User: A phenylalanine on a helix, among valines and charged side chains, marks a site on the ATP cone domain-containing protein of Pseudomonas syringae group genomosp. 7. How does this nanobody meet it?

Target: FERVQLRELMVIKKTGRKVPFNRDKLVRSFEVALRKRPVERDRIERAVSGIVRRLESSGETEISCEQIGLQVLEAMKSLDDVGFVRYAS

Starting nanobody: EVQLVESGGGVVQPGGSLRLSCAASGSSFSESTFAWYRQAPGKQRELVALITADRFILSADSVKGRFTISRVNAKDTVYLQMNSLRPEDTALYYCYMYLKEGDEGSDYWGQGTLVTVSS

Modelled complex:
């Protein structure tokens, strides 16, 4: 039996269009919200990897951009409370 | 230069109410996100509530149902209505403004207004 492999996760945009999940875009979202904040790059990488792991273990092949945003907000709450407000903007 | 001036803090008994105001001077009020943070002595600062330019609101679970953030763009003012106050709400309350411009942004902080809830 085929085990769940790293499959292409699709992100459903608000327009309904589907695009491949891009880890680098997720990292960029954290970097923008955390610019000039005292948060180490290693913490950002761990937060991104945690989100990716949760998405991969869910077995879902599609996720909305809103659901990804909620994952980022949750992670941001632990990283920096100013970064949290910036991301919600 | 943007300046944020908080007012409305004071001493109140448990169960009481206060309304905090944050007057913003300078440009870009209508395009900015505002938040209230608080810091009690010996504790870490925490987010209380935020309101975005398009009026999306989030509040901390500890204040939901009791505190309401609002904004009046015509007055360049953000409010925090605080009802059913508890001793644990005692803190210095700060207004925060964030103006997002592409991948850049500007942060502004007020000096804070003190709220004391005691019998």
């Amino acid at each position: 039996f085929e085990r769940v492999q790293l499959r292409e996760l699709m992100v459903i945009k608000k327009t309904g269009r589907k695009v491949p999940f891009n880890r680098d875009k997720l990292v960029r979202s954290f970097e923008v919200a955390l610019r000039k904040r005292p948060v180490e790059r290693d913490r950002i990488e761990r937060a991104v990897s945690g989100i990716v792991r949760r998405l991969e273990s869910s077995g879902e092949t599609e996720i909305s951009c809103e659901q990804i945003g909620l994952q980022v907000l949750e992670a941001m709450k632990s990283l920096d409370d100013v970064g949290f407000v910036r991301y919600a903007s | 230069e943007v300046q944020l001036v908080e007012s409305g803090g004071g001493v109140v008994q448990p169960g009481g109410s206060l309304r905090l105001s944050c007057a913003a001077s300078g440009s870009s009020f209508s395009e900015s996100t505002f938040a209230w943070y608080r810091q009690a002595p010996g504790k870490q600062r925490e987010l209380v509530a935020l309101i975005t330019a398009d009026r999306f609101i989030l509040s901390a679970d500890s204040v939901k149902g009791r505190f309401t953030i609002s904004r009046v763009n015509a007055k360049d003012t953000v409010y925090l209505q605080m009802n059913s106050l508890r001793p644990e709400d005692t803190a210095l309350y700060y207004c925060y403004m964030y103006l997002k411009e592409g991948d850049e942004g500007s942060d502004y902080w007020g000096q804070g207004t003190l709220v004391t809830v005691s019998s």

Expert: Every structure and verdict on binding here is computed, not measured. Numbering runs sequentially along each chain, without an antibody scheme. That phenylalanine, target Phe84, and its neighbor Val85 lie against the binder's Leu47 and Leu50. Acidic residues in the binder's CDR3 loop pair with target Arg28, Arg35 and Arg86.

User: The first step changes the binder's Leu50 to Trp, Tyr98 to Asp and Lys100 to Tyr. What happens?

Expert: Leu50 in CDR2 covers target Phe84, Val85 and Ala88. In CDR3, Tyr98 rests on target Arg86 and Ser89, and Lys100 grazes that serine. The variant ranks far worse, with no reliable pose. Crowding and a lost ring are plausible causes.

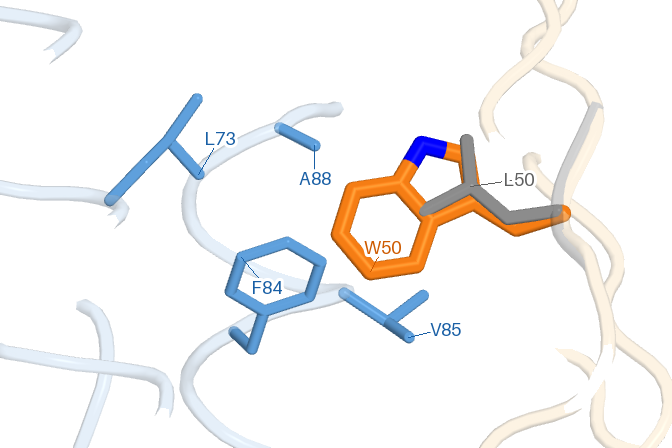
Leu50 to Trp overlaid on the starting pose, with the old side chain gray, the new orange, and target Leu73, Phe84, Val85 and Ala88 blue. These views use one predicted model apiece and draw its polar contacts as dashes; the text counts only contacts that most of the models share.

User: What about Thr33 to Gly, Leu58 to Phe, Tyr96 to Ile and Tyr98 to Phe?

Expert: Thr33 in CDR1 hydrogen-bonds to target Ser89, Leu58 meets target Phe84, and Tyr96 covers target Val82 and Val85. The predicted effect is strongly negative. No dependable complex emerges, so the blame cannot be divided.

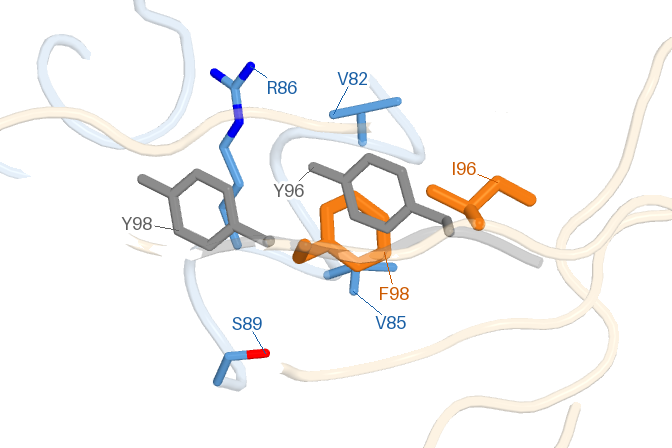
Tyr98 to Phe and Tyr96 to Ile near target Val82, Val85 and Arg86.

User: And Ile57 to Thr, Leu58 to Phe, Asp103 to Glu and Glu104 to Arg?

Expert: Ile57 has no steady contact, while Asp103 and Glu104 form salt bridges with target Arg28 and Arg35, respectively. This design ranks better and replaces the start as the baseline. Phe58 reaches target Lys77 as well as Phe84, and Glu103 keeps its bridge. The broader ring may outweigh two apparent costs: Arg104 faces a like charge, and binder Arg45 loses its bridge to target Asp81.

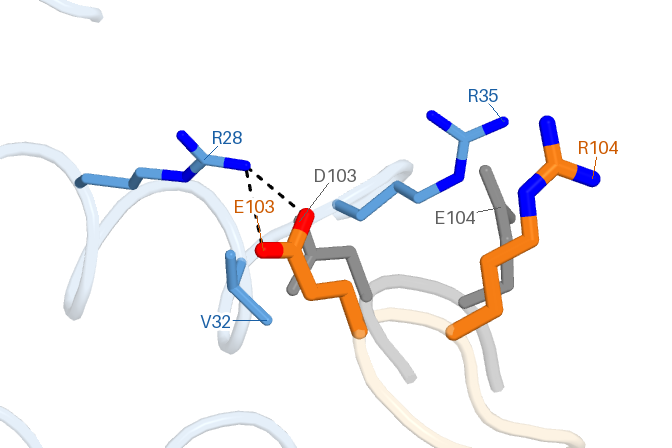
Asp103 to Glu and Glu104 to Arg near target Arg28, Val32 and Arg35.

User: How do Thr33 to Asn, Thr52 to Ser and Lys100 to Gln fare?

Expert: Thr33 bonds to target Ser89, while Thr52 and Lys100 only brush the target. The result is superior by the score and becomes the baseline. Asn33 hydrogen-bonds to the backbone of target Val85, Arg86 and Ala88, and binder Phe56 settles onto target Leu73 and Ala88. Ser52 and Gln100 make only light contact, so the amide, suited to exposed backbone at a helix end, is the likeliest contributor.

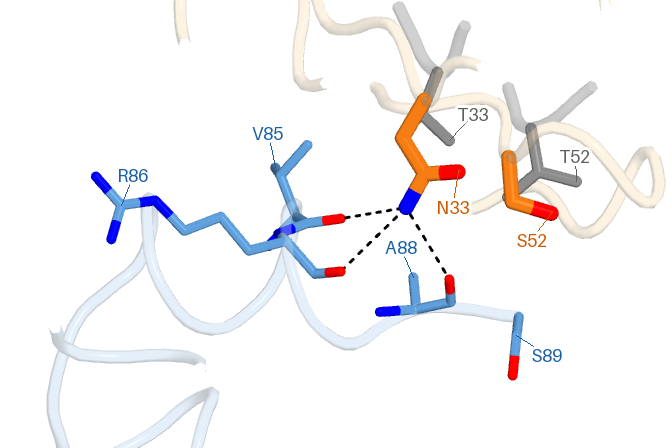
Thr33 to Asn and Thr52 to Ser near target Val85, Arg86, Ala88 and Ser89.

User: What follows from Ser52 to Val, Tyr96 to Gln and Tyr98 to Trp?

Expert: Ser52 skims target Ala88. Both tyrosines engage target Arg86, Tyr96 by a hydrogen bond and Tyr98 by packing. This is expected to be a much weaker binder, with no trustworthy pose. The space around that arginine may fit tyrosines specifically.

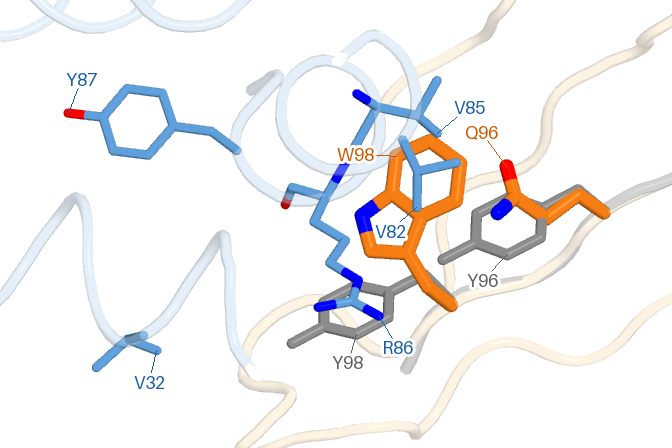
Tyr96 to Gln and Tyr98 to Trp, overlaid on the baseline pose near target Val85 and Arg86.

User: Ser52 to Gly, Phe56 to Tyr and Tyr98 to Asp?

Expert: Phe56 in CDR2 lies across target Leu73, Ala88 and Ser89, and Tyr98 against target Arg86. The set is computed to be highly unfavorable, and its placement is uncertain. An opposite charge apparently cannot replace a ring beside that arginine, though the other substitutions may contribute.

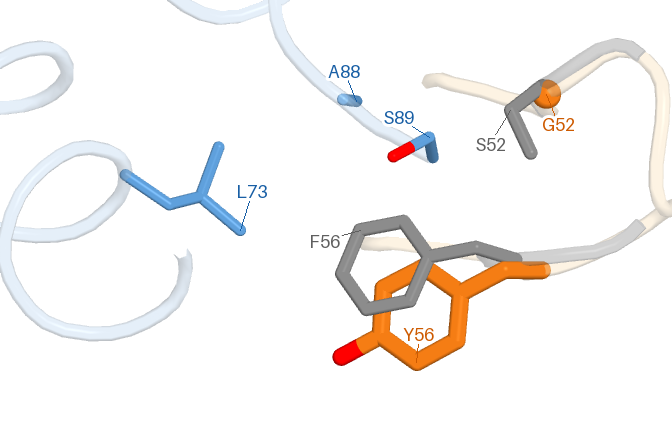
Phe56 to Tyr and Ser52 to Gly, overlaid on the baseline pose near target Leu73 and Ala88.

User: What of Asn33 to Lys, Phe58 to Met and Asp107 to Tyr?

Expert: Asn33 holds the target backbone, Phe58 covers target Lys77 and Phe84, and Asp107 pairs with target Arg86. The variant is far inferior by the score and finds no convincing pose. Removing an acid while adding lysine near that arginine probably hurts.

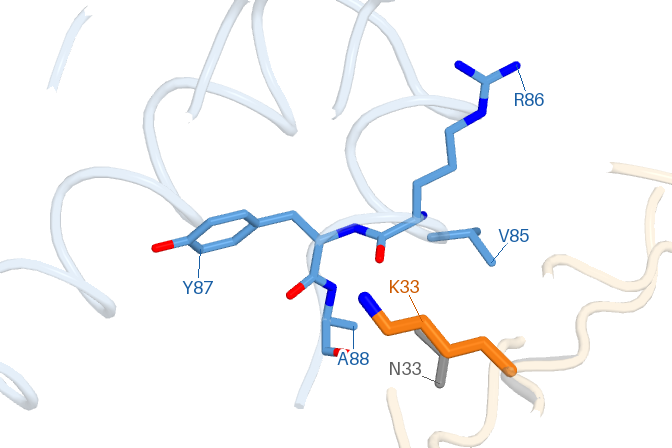
Asn33 to Lys, overlaid on the baseline pose near target Val85 through Ala88.

User: Next are Asn33 to Trp, Leu50 to Val, Phe56 to Val and Phe58 to Leu.

Expert: Alongside Asn33's backbone bonds, the three CDR2 residues cover the target's Leu73, Phe84 and Ala88. The predicted effect is sharply negative. No pose is secure, but smaller side chains would likely leave that hydrophobic patch poorly covered.

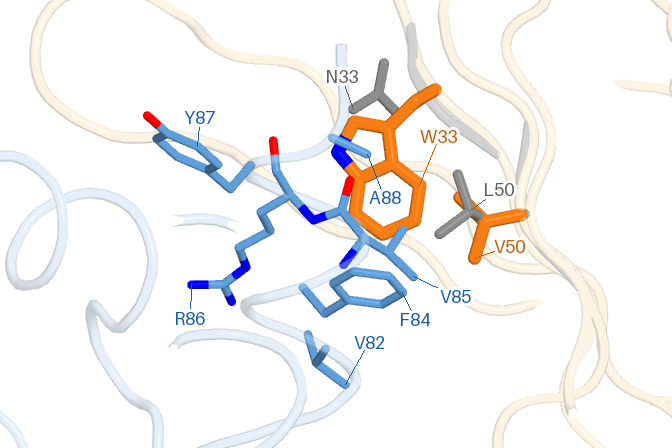
Asn33 to Trp and Leu50 to Val, overlaid on the baseline pose near target Phe84, Val85 and Ala88.

User: And Asp54 to Ile, Phe58 to Tyr and Glu103 to Val?

Expert: Asp54 grazes target Ser89, Phe58 meets target Lys77 and Phe84, and Glu103 bridges to target Arg28. This ranks worse. Ile54 now rests on that serine and Tyr58 keeps both partners, but Val103 cannot form the salt bridge, a plausible cause. Binder Tyr37 also loses target Val82 and its bond to the backbone of target Asp81.

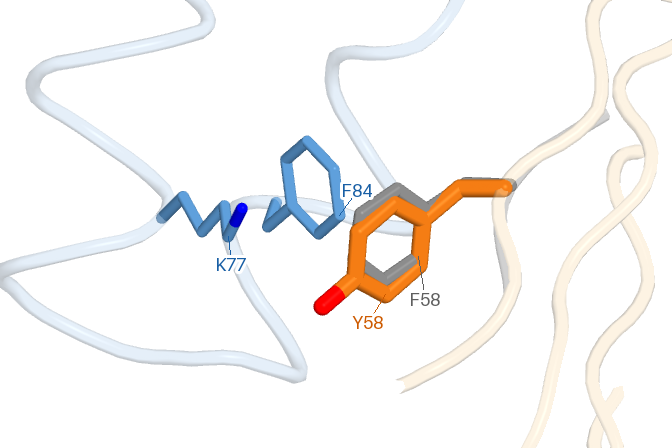
Phe58 to Tyr beside target Lys77 and Phe84.

User: How about Ser52 to Thr, Asp54 to Ser and Glu101 to Lys?

Expert: The first two lightly touch target Ser89, and Glu101 has no steady partner. The combination is computed to be very unfavorable. The new residues add no firm contact, and binder Asn33 loses its backbone hydrogen bonds. Threonine's extra methyl may displace the target's tail, although it is not tested alone.

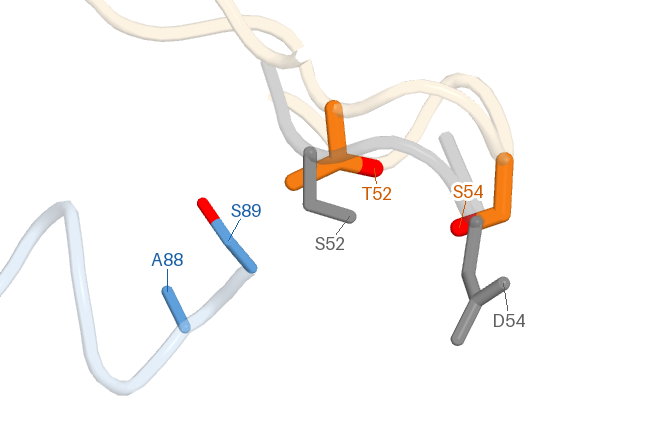
Ser52 to Thr and Asp54 to Ser near target Ala88 and Ser89.

User: Asn33 to Ile, Phe58 to Leu, Tyr98 to Phe and Arg104 to Tyr?

Expert: The first three engage the target from Phe84 to Ala88, while Arg104 skims target Arg35. A much weaker binder is expected, without a settled pose. Among several possible causes, isoleucine cannot make the amide's hydrogen bonds.

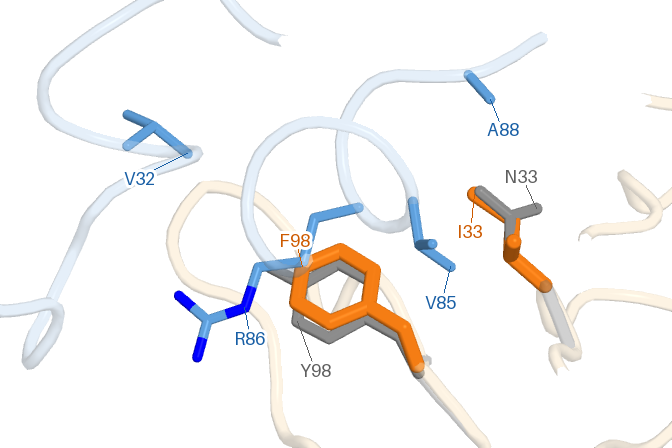
Asn33 to Ile and Tyr98 to Phe, overlaid on the baseline pose near target Val85, Arg86 and Ala88.

User: What about Ser28 to Ile, Phe58 to Tyr and Leu99 to Tyr?

Expert: Of these binder residues, only Phe58 steadily touches the target, at Lys77 and Phe84. The predicted effect is positive, making this the baseline. Tyr58 keeps the same partners, Ile28 and Tyr99 have none, and binder Tyr37 loses the same contacts as in the earlier Tyr58 variant. The contacts do not explain the gain.

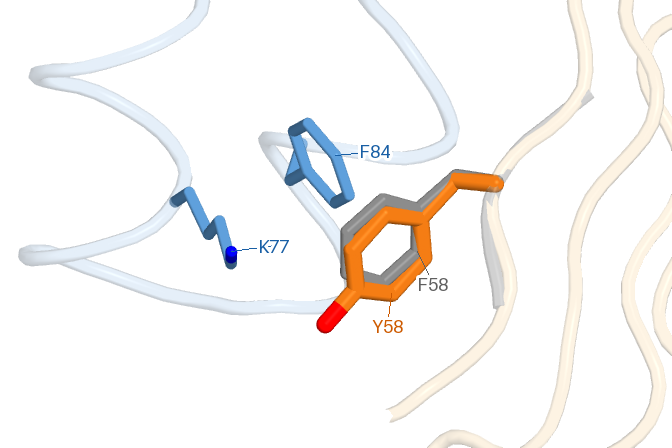
Phe58 to Tyr with target Lys77 and Phe84.

User: Then Ser52 to Thr, Arg55 to Tyr, Tyr58 to Phe and Glu103 to Asp?

Expert: Ser52 now rests on target Ala88, Arg55 has no steady partner, and Glu103 meets target Arg28 and Val32. The design ranks far worse. Asp103 keeps the salt bridge but loses the valine. Thr52 presses on target Ala88 and Ser89, while binder Leu50 loses that alanine and Asn33 its bond to target Arg86. Threonine again may be disturbing its neighbors.

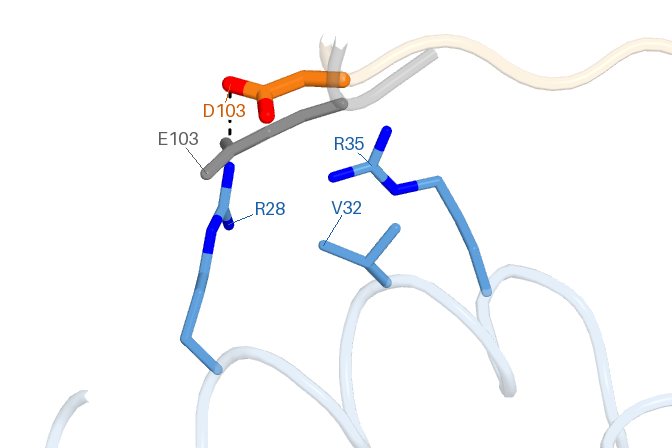
Glu103 to Asp near target Arg28, Val32 and Arg35.

User: What do Phe34 to Lys, Tyr98 to Trp and Asp107 to Val do?

Expert: Phe34 hardly reaches target Val85, and the other two flank target Arg86. The result is greatly inferior by the score, with no reliable docking. Valine cannot pair with arginine, and lysine may disrupt a position that normally faces the nanobody's core.

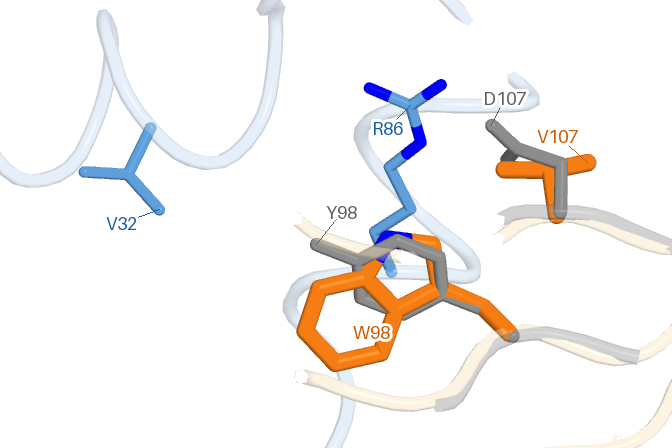
Tyr98 to Trp and Asp107 to Val, overlaid on the baseline pose near target Val32 and Arg86.

User: And Tyr58 to Phe, Tyr96 to Trp and Arg104 to Glu?

Expert: Tyr58 covers target Phe84, Arg104 brushes target Arg35, and Tyr96 lies on target Val85 while bonding to Arg86. These substitutions are computed to be strongly unfavorable, leaving the pose unresolved. Phe58 and Glu104 each occur in earlier baselines, so suspicion falls on the bulky tryptophan.

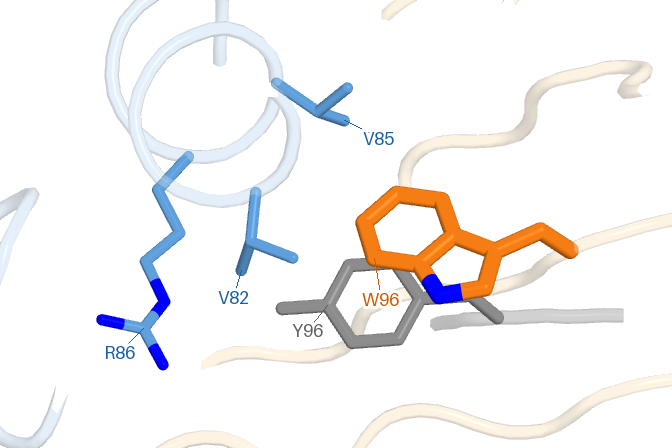
Tyr96 to Trp near target Val82, Val85 and Arg86.

User: Phe56 to Leu, Tyr96 to Ile and Tyr98 to Asn?

Expert: These rings cover the target's Leu73, Val85 and Arg86, respectively. The variant is expected to be a far weaker binder. It has no credible pose, perhaps because so much aromatic surface disappears together.

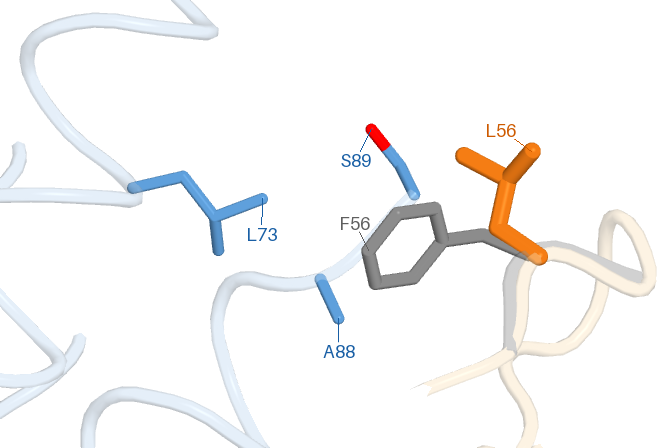
Phe56 to Leu, overlaid on the baseline pose near target Leu73, Ala88 and Ser89.

User: How do Ser52 to Glu, Tyr58 to Trp, Tyr98 to Glu and Glu103 to Asp fare?

Expert: In order, the old residues touch the target's Ala88, Phe84, Arg86 and Arg28. The predicted effect is heavily negative, and no placement is dependable. Glutamate may be too large at position 52 and a poor replacement for the ring at 98.

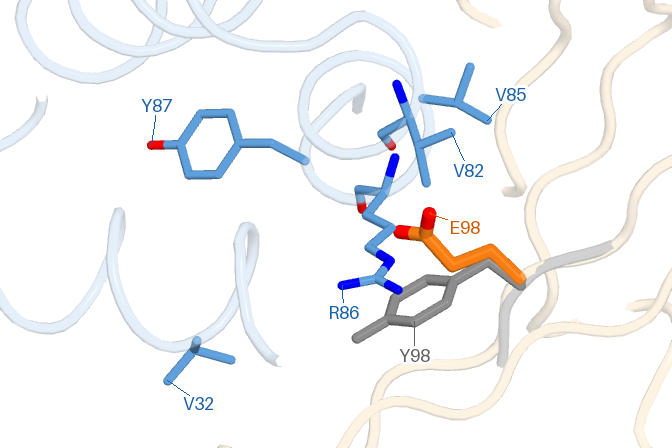
Tyr98 to Glu, overlaid on the baseline pose near target Val32, Val85 and Arg86.

User: Which design comes out best, and what does this target want?

Expert: The baseline that introduces Ile28, Tyr58 and Tyr99 ranks far better than the start and has a confidently predicted interface. It also carries Asn33, Ser52, Thr57, Gln100, Glu103 and Arg104.

Its sequence is: EVQLVESGGGVVQPGGSLRLSCAASGSIFSESNFAWYRQAPGKQRELVALISADRFTYSADSVKGRFTISRVNAKDTVYLQMNSLRPEDTALYYCYMYYQEGERGSDYWGQGTLVTVSS

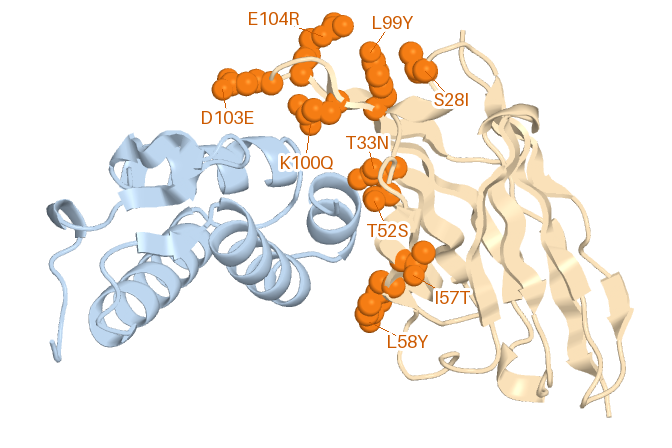
The whole complex, with the target pale blue, the binder pale orange and side chains that differ from the start as orange spheres.

The predictions favor hydrophobic cover for target Phe84 and Val85 from binder Ala35, Leu47 and Leu50, extended by aromatic rings at 56 and 58 toward target Leu73 and Lys77. They favor Asn33 for bonding to the target backbone, with a small serine nearby at 52. Target Arg86 is best served by binder Tyr96, Tyr98 and Asp107, target Arg28 by an acid at 103, and target Asp81 by a hydrogen bond from framework Tyr37.

They disfavor bulky or nonpolar replacements for Asn33, branching at 52, smaller hydrophobic residues in CDR2 and loss of the acids at 103 and 107. Every step that alters Tyr96 or Tyr98 ranks far worse, even with another aromatic ring. Because the substitutions always come in groups, each preference at a single position remains an inference.